# Editing a nanobody against an HPt domain

The target is an HPt (histidine phosphotransfer) domain-containing protein from a Rhodospirillaceae bacterium. Its site is largely helical, mixing hydrophobic side chains with polar and charged ones.

Target sequence: MASEPGPAIDLDHLGIYTQGNRDLELELLTMFLPNAQGYVDAMAEQAEVVHDSEAWWMSAHSLKGVSLGVGAGQLAELAEAAELLRDGAAHRRQEQIAALRSALERVRRFVAELG

Starting nanobody: DVQLVESGGGLVQAGGSLRLSCAASGFTFSTSPIYWGRQAPGKGREWVSGINYRTGSAAYASSVKGRFTISRDNAKNTLYLQMNNLKPEDTALYYCVKIGFEKDPEDYLEYLVIYWGQGTQVTVSS

Here is the predicted structure of the unmutated complex.
């Protein structure tokens, strides 16, 4: 099993961009959350209607990129794992979506506690 | 293309004032985090002031609070920094910074990206 997840957001990493300014951290994270939610929702739609392997990968890859950017390490790891499932079994993709949603909720709570 | 062009710098005596401008283009200014930073000779970059695009609240580094005032004009896509009671330690290259998420139009992949202006020099003589 994977090790304990790190913090929902690595503020030291995000601080490279924000120089530790809390208001800017909150601005970026508030922009991040709906973007990340959109990628997860798009991936979930693929699992419900018709699977498009390229669209799945593009959503997962973008989610990984924006998650790494803000320091959302768990989300980034789960998004990377999702990339590998583009041609995998549907039940594995459904399990990954559930994991992504849980990790995203961790970030949402972290952001709510910051602001 | 994202562009940030600073102006208004110059040489000023201690106690004087300057007003900096940052003209922005190539992105939606009204919904983008933008802030002022500075870099003194031989020093690292320092965040100076930002203004929250959602709430309009301004924030300042402790070293400039009470002396500097940030504002933004969304109609002109311009960020301003009014600097009063300038001190020699305010001598630095002042630049504006845009941070945000950008989608690559060719492959739809999205990344966190940072853009820096070239900066405008402020020199405060004692």
């Amino acid at each position: 099993m994977a090790s304990e997840p790190g913090p929902a957001i690595d503020l030291d990493h995000l601080g490279i961009y924000t120089q530790g300014n809390r208001d800017l951290e909150l601005e970026l994270l508030t922009m991040f959350l709906p973007n990340a939610q959109g990628y997860v929702d798009a991936m979930a739609e693929q699992a419900e209607v018709v699977h498009d392997s390229e669209a799945w990968w593009m959503s997962a890859h973008s989610l990984k990129g924006v998650s790494l950017g803000v320091g959302a390490g768990q989300l980034a790891e789960l998004a990377e794992a999702a990339e590998l499932l583009r041609d995998g079994a549907a039940h594995r993709r459904q399990e990954q979506i559930a994991a992504l949603r849980s990790a995203l909720e961790r970030v949402r709570r972290f952001v709510a506690e910051l602001g | 293309d994202v562009q940030l062009v600073e102006s208004g710098g110059g040489l000023v005596q201690a106690g004087g004032s300057l007003r900096l401008s940052c003209a922005a283009s190539g992105f939606t200014f009204s919904t983008s985090p933008i802030y002022w930073g500075r870099q003194a000779p031989g020093k690292g970059r320092e965040w100076v002031s930002g203004i929250n695009y959602r709430t309009g609240s301004a924030a300042y580094a402790s070293s400039v609070k009470g002396r500097f005032t940030i504002s933004r004009d969304n109609a002109k896509n311009t960020l301003y920094l009014q600097m009063n009671n300038l001190k020699p330690e305010d001598t630095a290259l002042y630049y504006c910074v845009k941070i945000g998420f950008e989608k690559d139009p060719e492959d739809y992949l999205e990344y966190l990206v940072i853009y820096w202006g070239q900066g405008t020099q402020v020199t405060v003589s004692s």

All structures and binding outcomes here are computational predictions, not measurements. Numbering runs sequentially along each chain, without an antibody numbering scheme. Each round edits the baseline, the best binder so far, and is compared with it.

## Round 1

Q: Binder I99, in CDR3, rests against target Y17 and L28. True or false: I99L would cost the binder some binding.

A: True, predicted binding falls. Leucine touches target L24 and L28 but leaves Y17, and binder Y35 and E110 lose hydrogen bonds to target Y17 and N35, respectively. Despite new backbone bonds elsewhere, moving the side chain's branch point probably disturbs the fit.

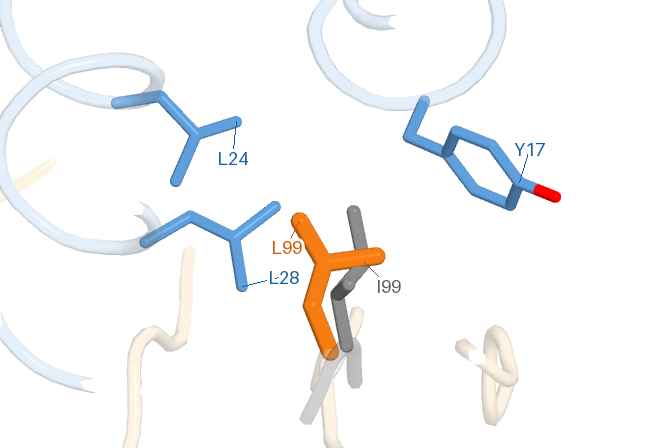
I99L beside target Y17, L24 and L28, with the old side chain gray, the new one orange and target residues blue. Each close-up shows one of several predicted models, with close polar atoms joined by dashes; the discussion ignores those that don't recur across predictions.

## Round 2

Q: Binder Y53, in CDR2, touches target E27 and M31 and hydrogen-bonds to E27 through its backbone. Is the binder improved by Y53R?

A: It appears not; predicted binding is about the same. Arginine keeps the backbone bond and M31 contact and forms a salt bridge with E27. The cost of shedding water from the charges may offset their attraction.

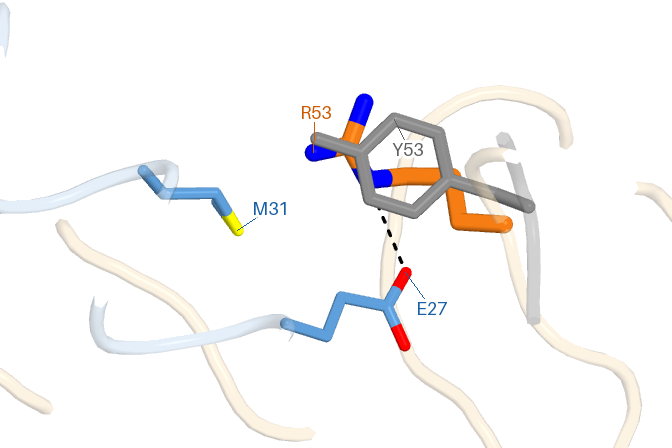
Y53R with target E27 and M31.

## Round 3

Q: Binder P33 (CDR1) contacts target E27, L28 and M31; binder R54 (CDR2) grazes target E27 and T30; binder F101 (CDR3) sits against target M31, F32, V66 and V70. With P33H+R54Q+F101T, would binding get stronger?

A: No, it is predicted to weaken sharply, and the binder has no reliable placement. Losing a ring from that hydrophobic patch is a plausible cause, but the edits cannot be separated.

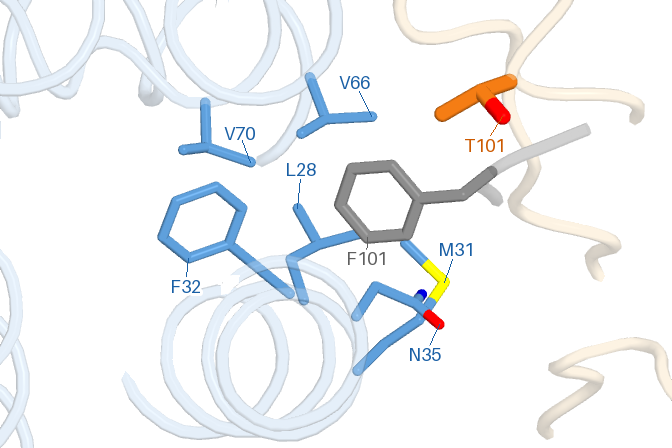
F101T among target M31, F32, V66 and V70.

## Round 4

Q: What's the verdict on F101R, a single edit to the binder ring that touches target M31, F32, V66 and V70?

A: Very unfavourable, with far weaker predicted binding and no dependable model of the complex. A charged group is probably costly to bury among these nonpolar side chains.

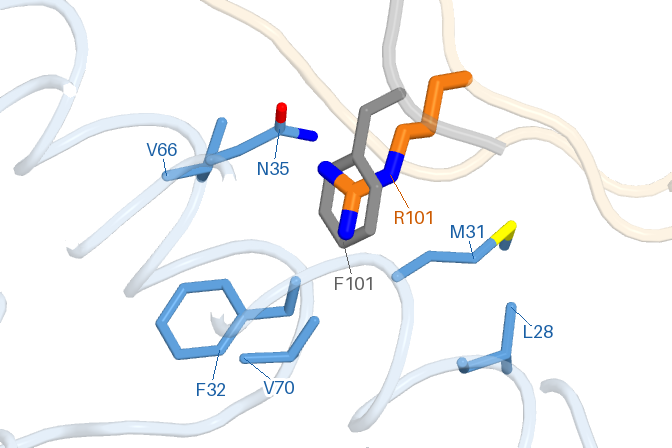
F101R with target M31, F32, V66 and V70.

## Round 5

Q: Binder Y53 lies against target E27 and M31. Does the Y53M variant show enhanced affinity over the baseline?

A: No, predicted affinity is comparable. Methionine loses M31 but retains the E27 contact and backbone hydrogen bond. That bond needs no particular side chain, which may explain the tolerance.

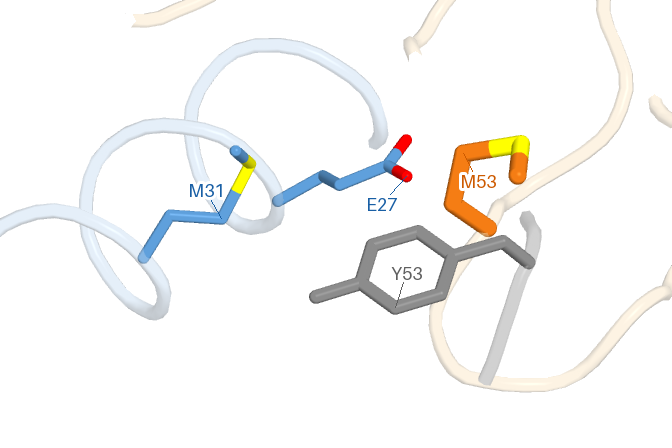
Y53M beside target E27 and M31.

## Round 6

Q: Binder Y35 (CDR1) touches target L24 and hydrogen-bonds to the target Y17 backbone. Binder Y53 meets target E27 and M31, and binder L109 (CDR3) meets target W57, M58 and H61. Does Y35L+Y53E+L109F bind more tightly than the baseline?

A: No; modelled binding is weaker. The binder shifts, and its framework W47 leaves target Q19. Binder L35 keeps L24 without the hydrogen bond, F109 lies against target H61, K64 and G65, and E53 brings negative charge near target E27. Repulsion may contribute, though no edit is isolated.

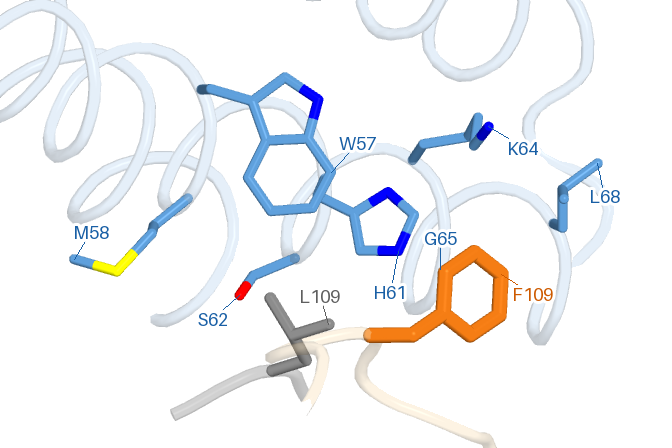
L109F near target W57, M58, H61, K64 and G65.

## Round 7

Q: Binder F101 covers target M31, F32, V66 and V70. True or false: F101Q would cost the binder some binding.

A: True, the prediction is a loss. Glutamine only brushes V66, and binder E110 loses its hydrogen bond to target N35. An uncharged amide also seems a poor substitute for the ring's nonpolar surface.

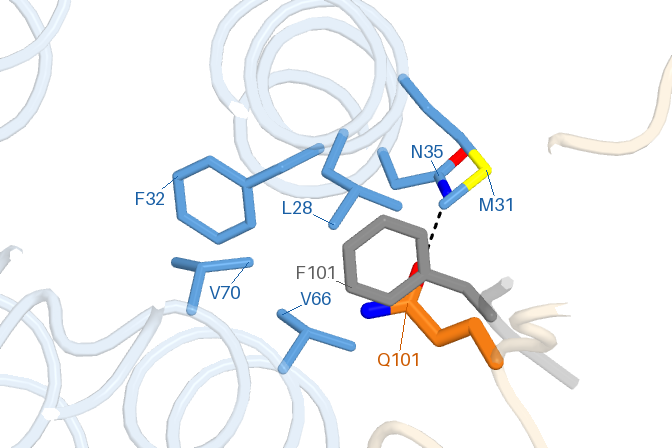
F101Q with target M31, F32, N35, V66 and V70.

## Round 8

Q: Binder Y35 touches target L24, and its hydroxyl bonds to the target Y17 backbone. Is the binder improved by Y35F?

A: It appears not; predicted binding worsens greatly, and the binder's position becomes uncertain. Only the hydroxyl is removed, but its bond to Y17 also disappears in round 1 with a milder result, so that bond alone does not explain the drop.

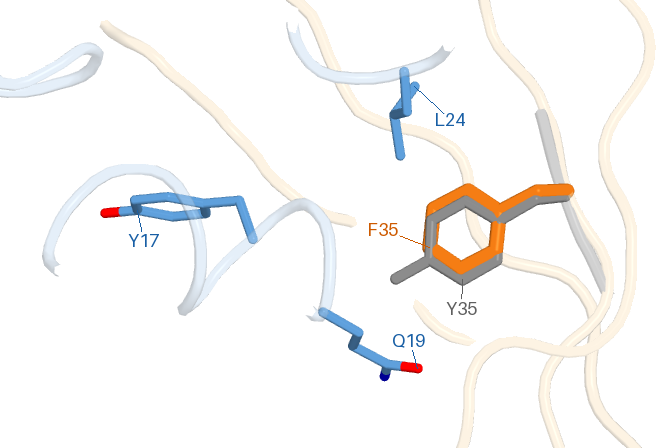
Y35F beside target Y17, Q19 and L24.

## Round 9

Q: Binder L109 touches target W57, M58 and H61. If the binder carried L109M, would its binding get stronger?

A: Yes, it is expected to strengthen, and L109M joins the baseline. Methionine lies against target H61 and G65, while binder D107 and E110 gain backbone hydrogen bonds to target H61 and V66, respectively. The flexible, unbranched side chain may let CDR3 settle against this helix. The gain comes even though binder Y35 loses its bond to target Y17 and binder E110 its bond to target N35.

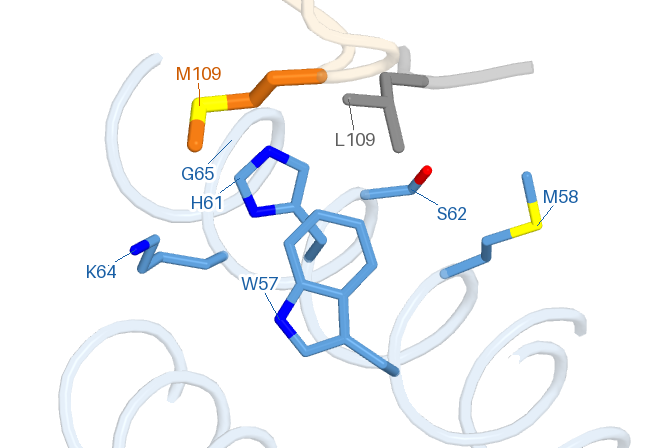
L109M with target W57, M58, H61 and G65.

## Round 10

Q: Binder P33 contacts target E27, L28 and M31, and binder N52 (CDR2) touches target E27. Binder E110 (CDR3) hydrogen-bonds to target Y39 and, backbone to backbone, to target V66, which it also rests against. What's the verdict on P33H+N52H+E110H?

A: Strongly unfavourable, with much weaker computed binding. Binder H33 keeps only M31, H52 finds no lasting partner, and H110 touches V66 but trades its earlier bonds for one to target S62. Binder Y53 also lets go of target E27. The rings may fit poorly, but blame cannot be assigned to one.

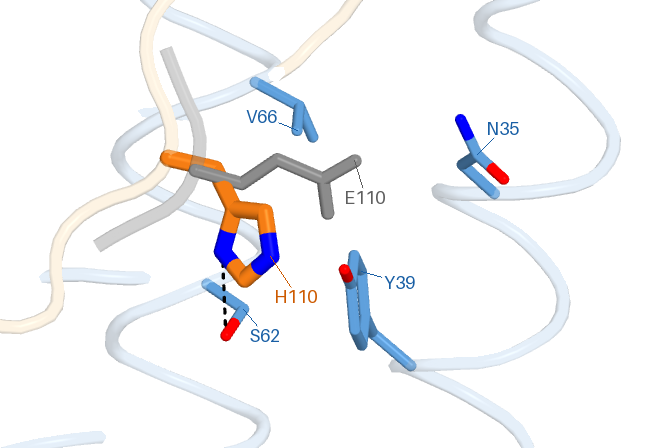
E110H near target Y39, S62 and V66.

## Round 11

Q: Binder T31 (CDR1) grazes target M31, binder I51 (CDR2) grazes target E27, and binder F101 contacts target M31, F32, V66 and V70. Does T31N+I51T+F101R show enhanced affinity?

A: No, predicted affinity is greatly diminished, with no trustworthy binding arrangement. F101R alone does the same in round 4, so it probably suffices here, and little is learned about the other edits.

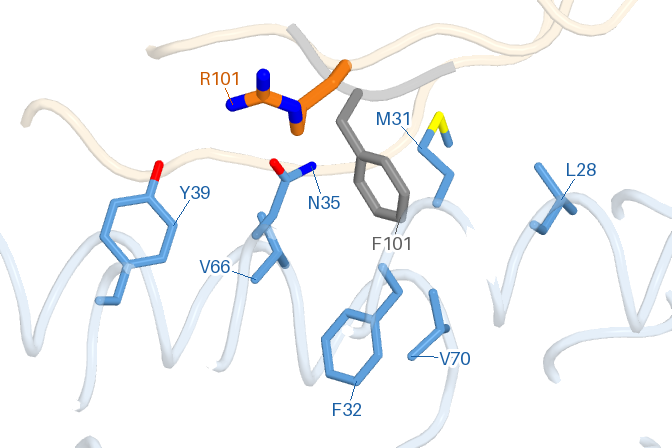
F101R among target M31, F32, V66 and V70.

## Round 12

Q: Binder P33 rests on target E27, L28 and M31. Does the P33L variant bind more tightly than the baseline?

A: No, modelled binding is essentially unchanged. Leucine keeps E27 and L28 and exchanges M31 for target L24. One nonpolar contact apparently makes up for the other.

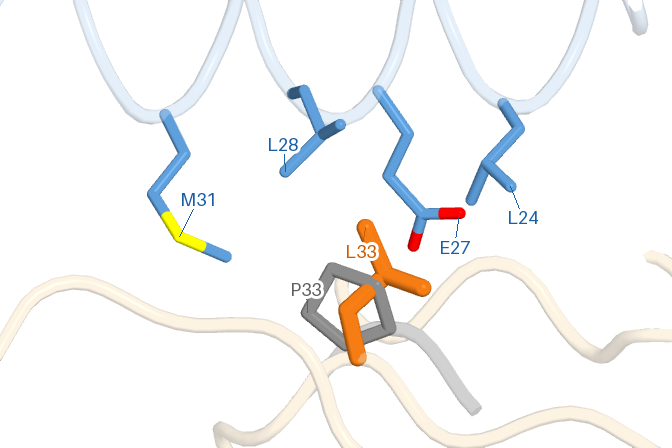
P33L with target L24, E27, L28 and M31.

## Round 13

Q: Binder F101 lies against target M31, F32, V66 and V70. True or false: F101S would cost the binder some binding.

A: True, the predicted loss is large, and no convincing complex emerges. Small, polar serine presumably leaves the hydrophobic patch unfilled.

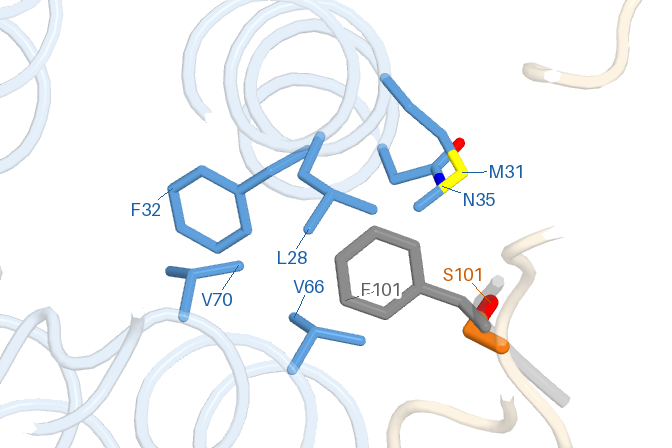
F101S beside target M31, F32, V66 and V70.

## Round 14

Q: Binder L112, in CDR3, touches target Y17 and G69. Is the binder improved by L112V?

A: It appears not; computed binding is much worse. Valine touches the same residues, and although binder P33 loses target L28, the contacts hardly explain so large a drop. The shorter side chain may fill the space less snugly.

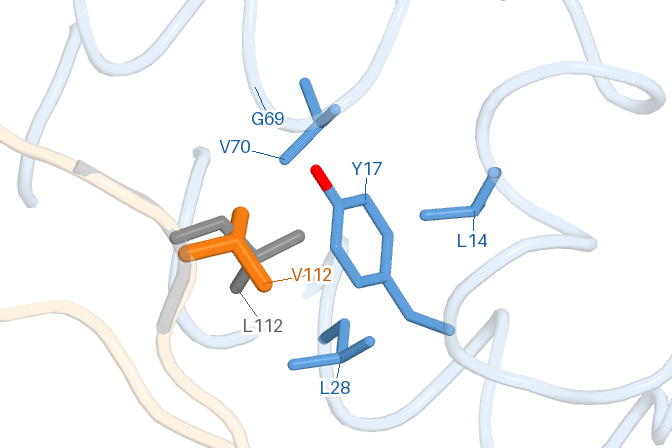
L112V near target Y17, L28 and G69.

## Round 15

Q: Binder N52 touches target E27, binder I99 now meets target Y17, L24 and L28, and binder Y108 (CDR3) skims target H61 and S62. With N52D+I99L+Y108M, would binding get stronger?

A: No, it is predicted to weaken instead. Binder D52 puts negative charge beside target E27, L99 again loses target Y17, and M108 reaches target M58. I99L is unfavourable by itself in round 1, so repulsion is only a possible additional cause.

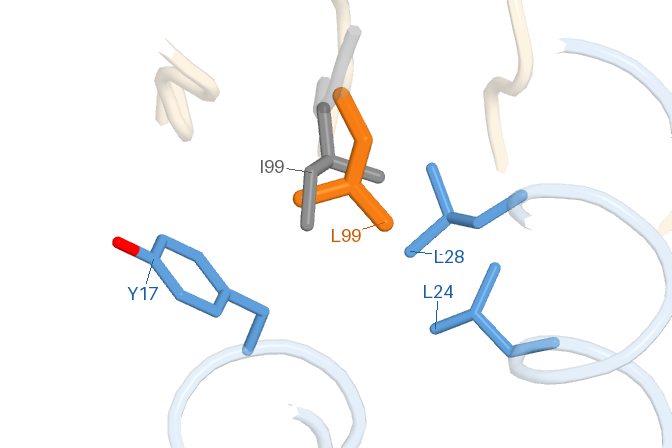
I99L with target Y17, L24 and L28.

## Round 16

Q: Binder Y53 still touches target E27 and M31, with a backbone bond to E27. What's the verdict on Y53R now that the baseline carries L109M?

A: Neutral. Predicted binding barely moves. Arginine keeps those contacts and adds the E27 salt bridge, while binder N52 loses target E27 and binder P33 loses target L28. The charge pair again seems to bring no net benefit.

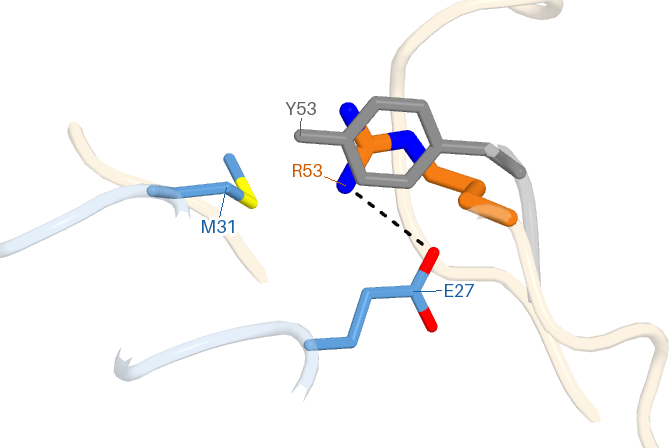
Y53R beside target E27 and M31.

## Round 17

Q: Binder I51 grazes target E27, binder E110 hydrogen-bonds to target Y39 and the V66 backbone, and binder I114 (CDR3) touches target Y17. Does I51L+E110V+I114V show enhanced affinity over the baseline?

A: Yes, predicted affinity is enhanced, and all three edits enter the baseline. Binder L51 and V114 keep their predecessors' contacts. Binder V110 gives up the hydrogen bonds and nestles against target S62 and V66, while binder M109 gains a backbone bond to target H61. Replacing a charge with a compact nonpolar group may help, but no edit can be credited alone.

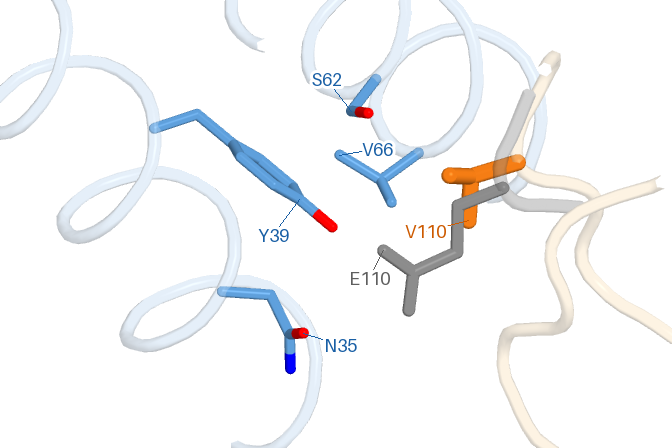
E110V with target Y39, S62 and V66.

## Round 18

Q: In CDR3, binder D107 makes a backbone hydrogen bond to target H61, binder V110 touches target S62 and V66, and binder L112 touches target Y17 and G69. Does D107P+V110S+L112D bind more tightly than the baseline?

A: No; predicted binding is far weaker, and the binder cannot be placed with confidence. Proline constrains the loop and lacks a backbone NH, while serine and aspartate remove nonpolar surface. Any of these could be responsible.

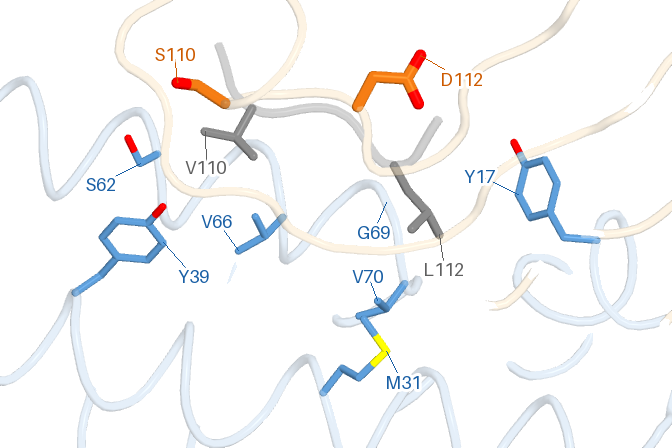
V110S and L112D near target Y17, S62, V66 and G69.

## The best design

The round 17 binder, carrying I51L+L109M+E110V+I114V, is best overall. It is predicted to bind far better than the starting nanobody, with a confidently modelled interface.

Final sequence: DVQLVESGGGLVQAGGSLRLSCAASGFTFSTSPIYWGRQAPGKGREWVSGLNYRTGSAAYASSVKGRFTISRDNAKNTLYLQMNNLKPEDTALYYCVKIGFEKDPEDYMVYLVVYWGQGTQVTVSS

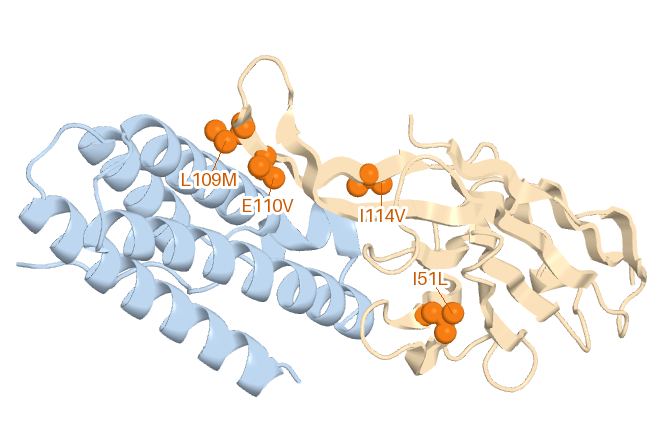
The final complex, with the target pale blue, the binder pale orange and side chains that differ from the start as orange spheres.

## What this target wants

The predictions favor a nonpolar CDR3 surface. Binder position 101 is best served by phenylalanine against target M31, F32 and V66; every polar or charged replacement tried alone fares worse. Binder 112 prefers leucine to valine against target Y17 and G69, and binder 99 prefers isoleucine to leucine near target L28.

Along target H61 to V66, the predictions favor methionine at binder 109, accompanied by backbone hydrogen bonds to H61. Valine at binder 110 and 114 and leucine at 51 are supported only as a set.

Binder 35 favors tyrosine beside target L24, although the final design lacks its hydrogen bond to target Y17. Other positions are more permissive: binder 33 accepts proline or leucine, and binder 53 accepts tyrosine, arginine or methionine, each keeping the backbone bond to target E27.

The predictions argue against making binder 101 polar, shortening 112 or removing the hydroxyl at 35. Acidic residues at binder 52 or 53, next to target E27, and histidine at binder 33 also look risky, though they appear only alongside other edits.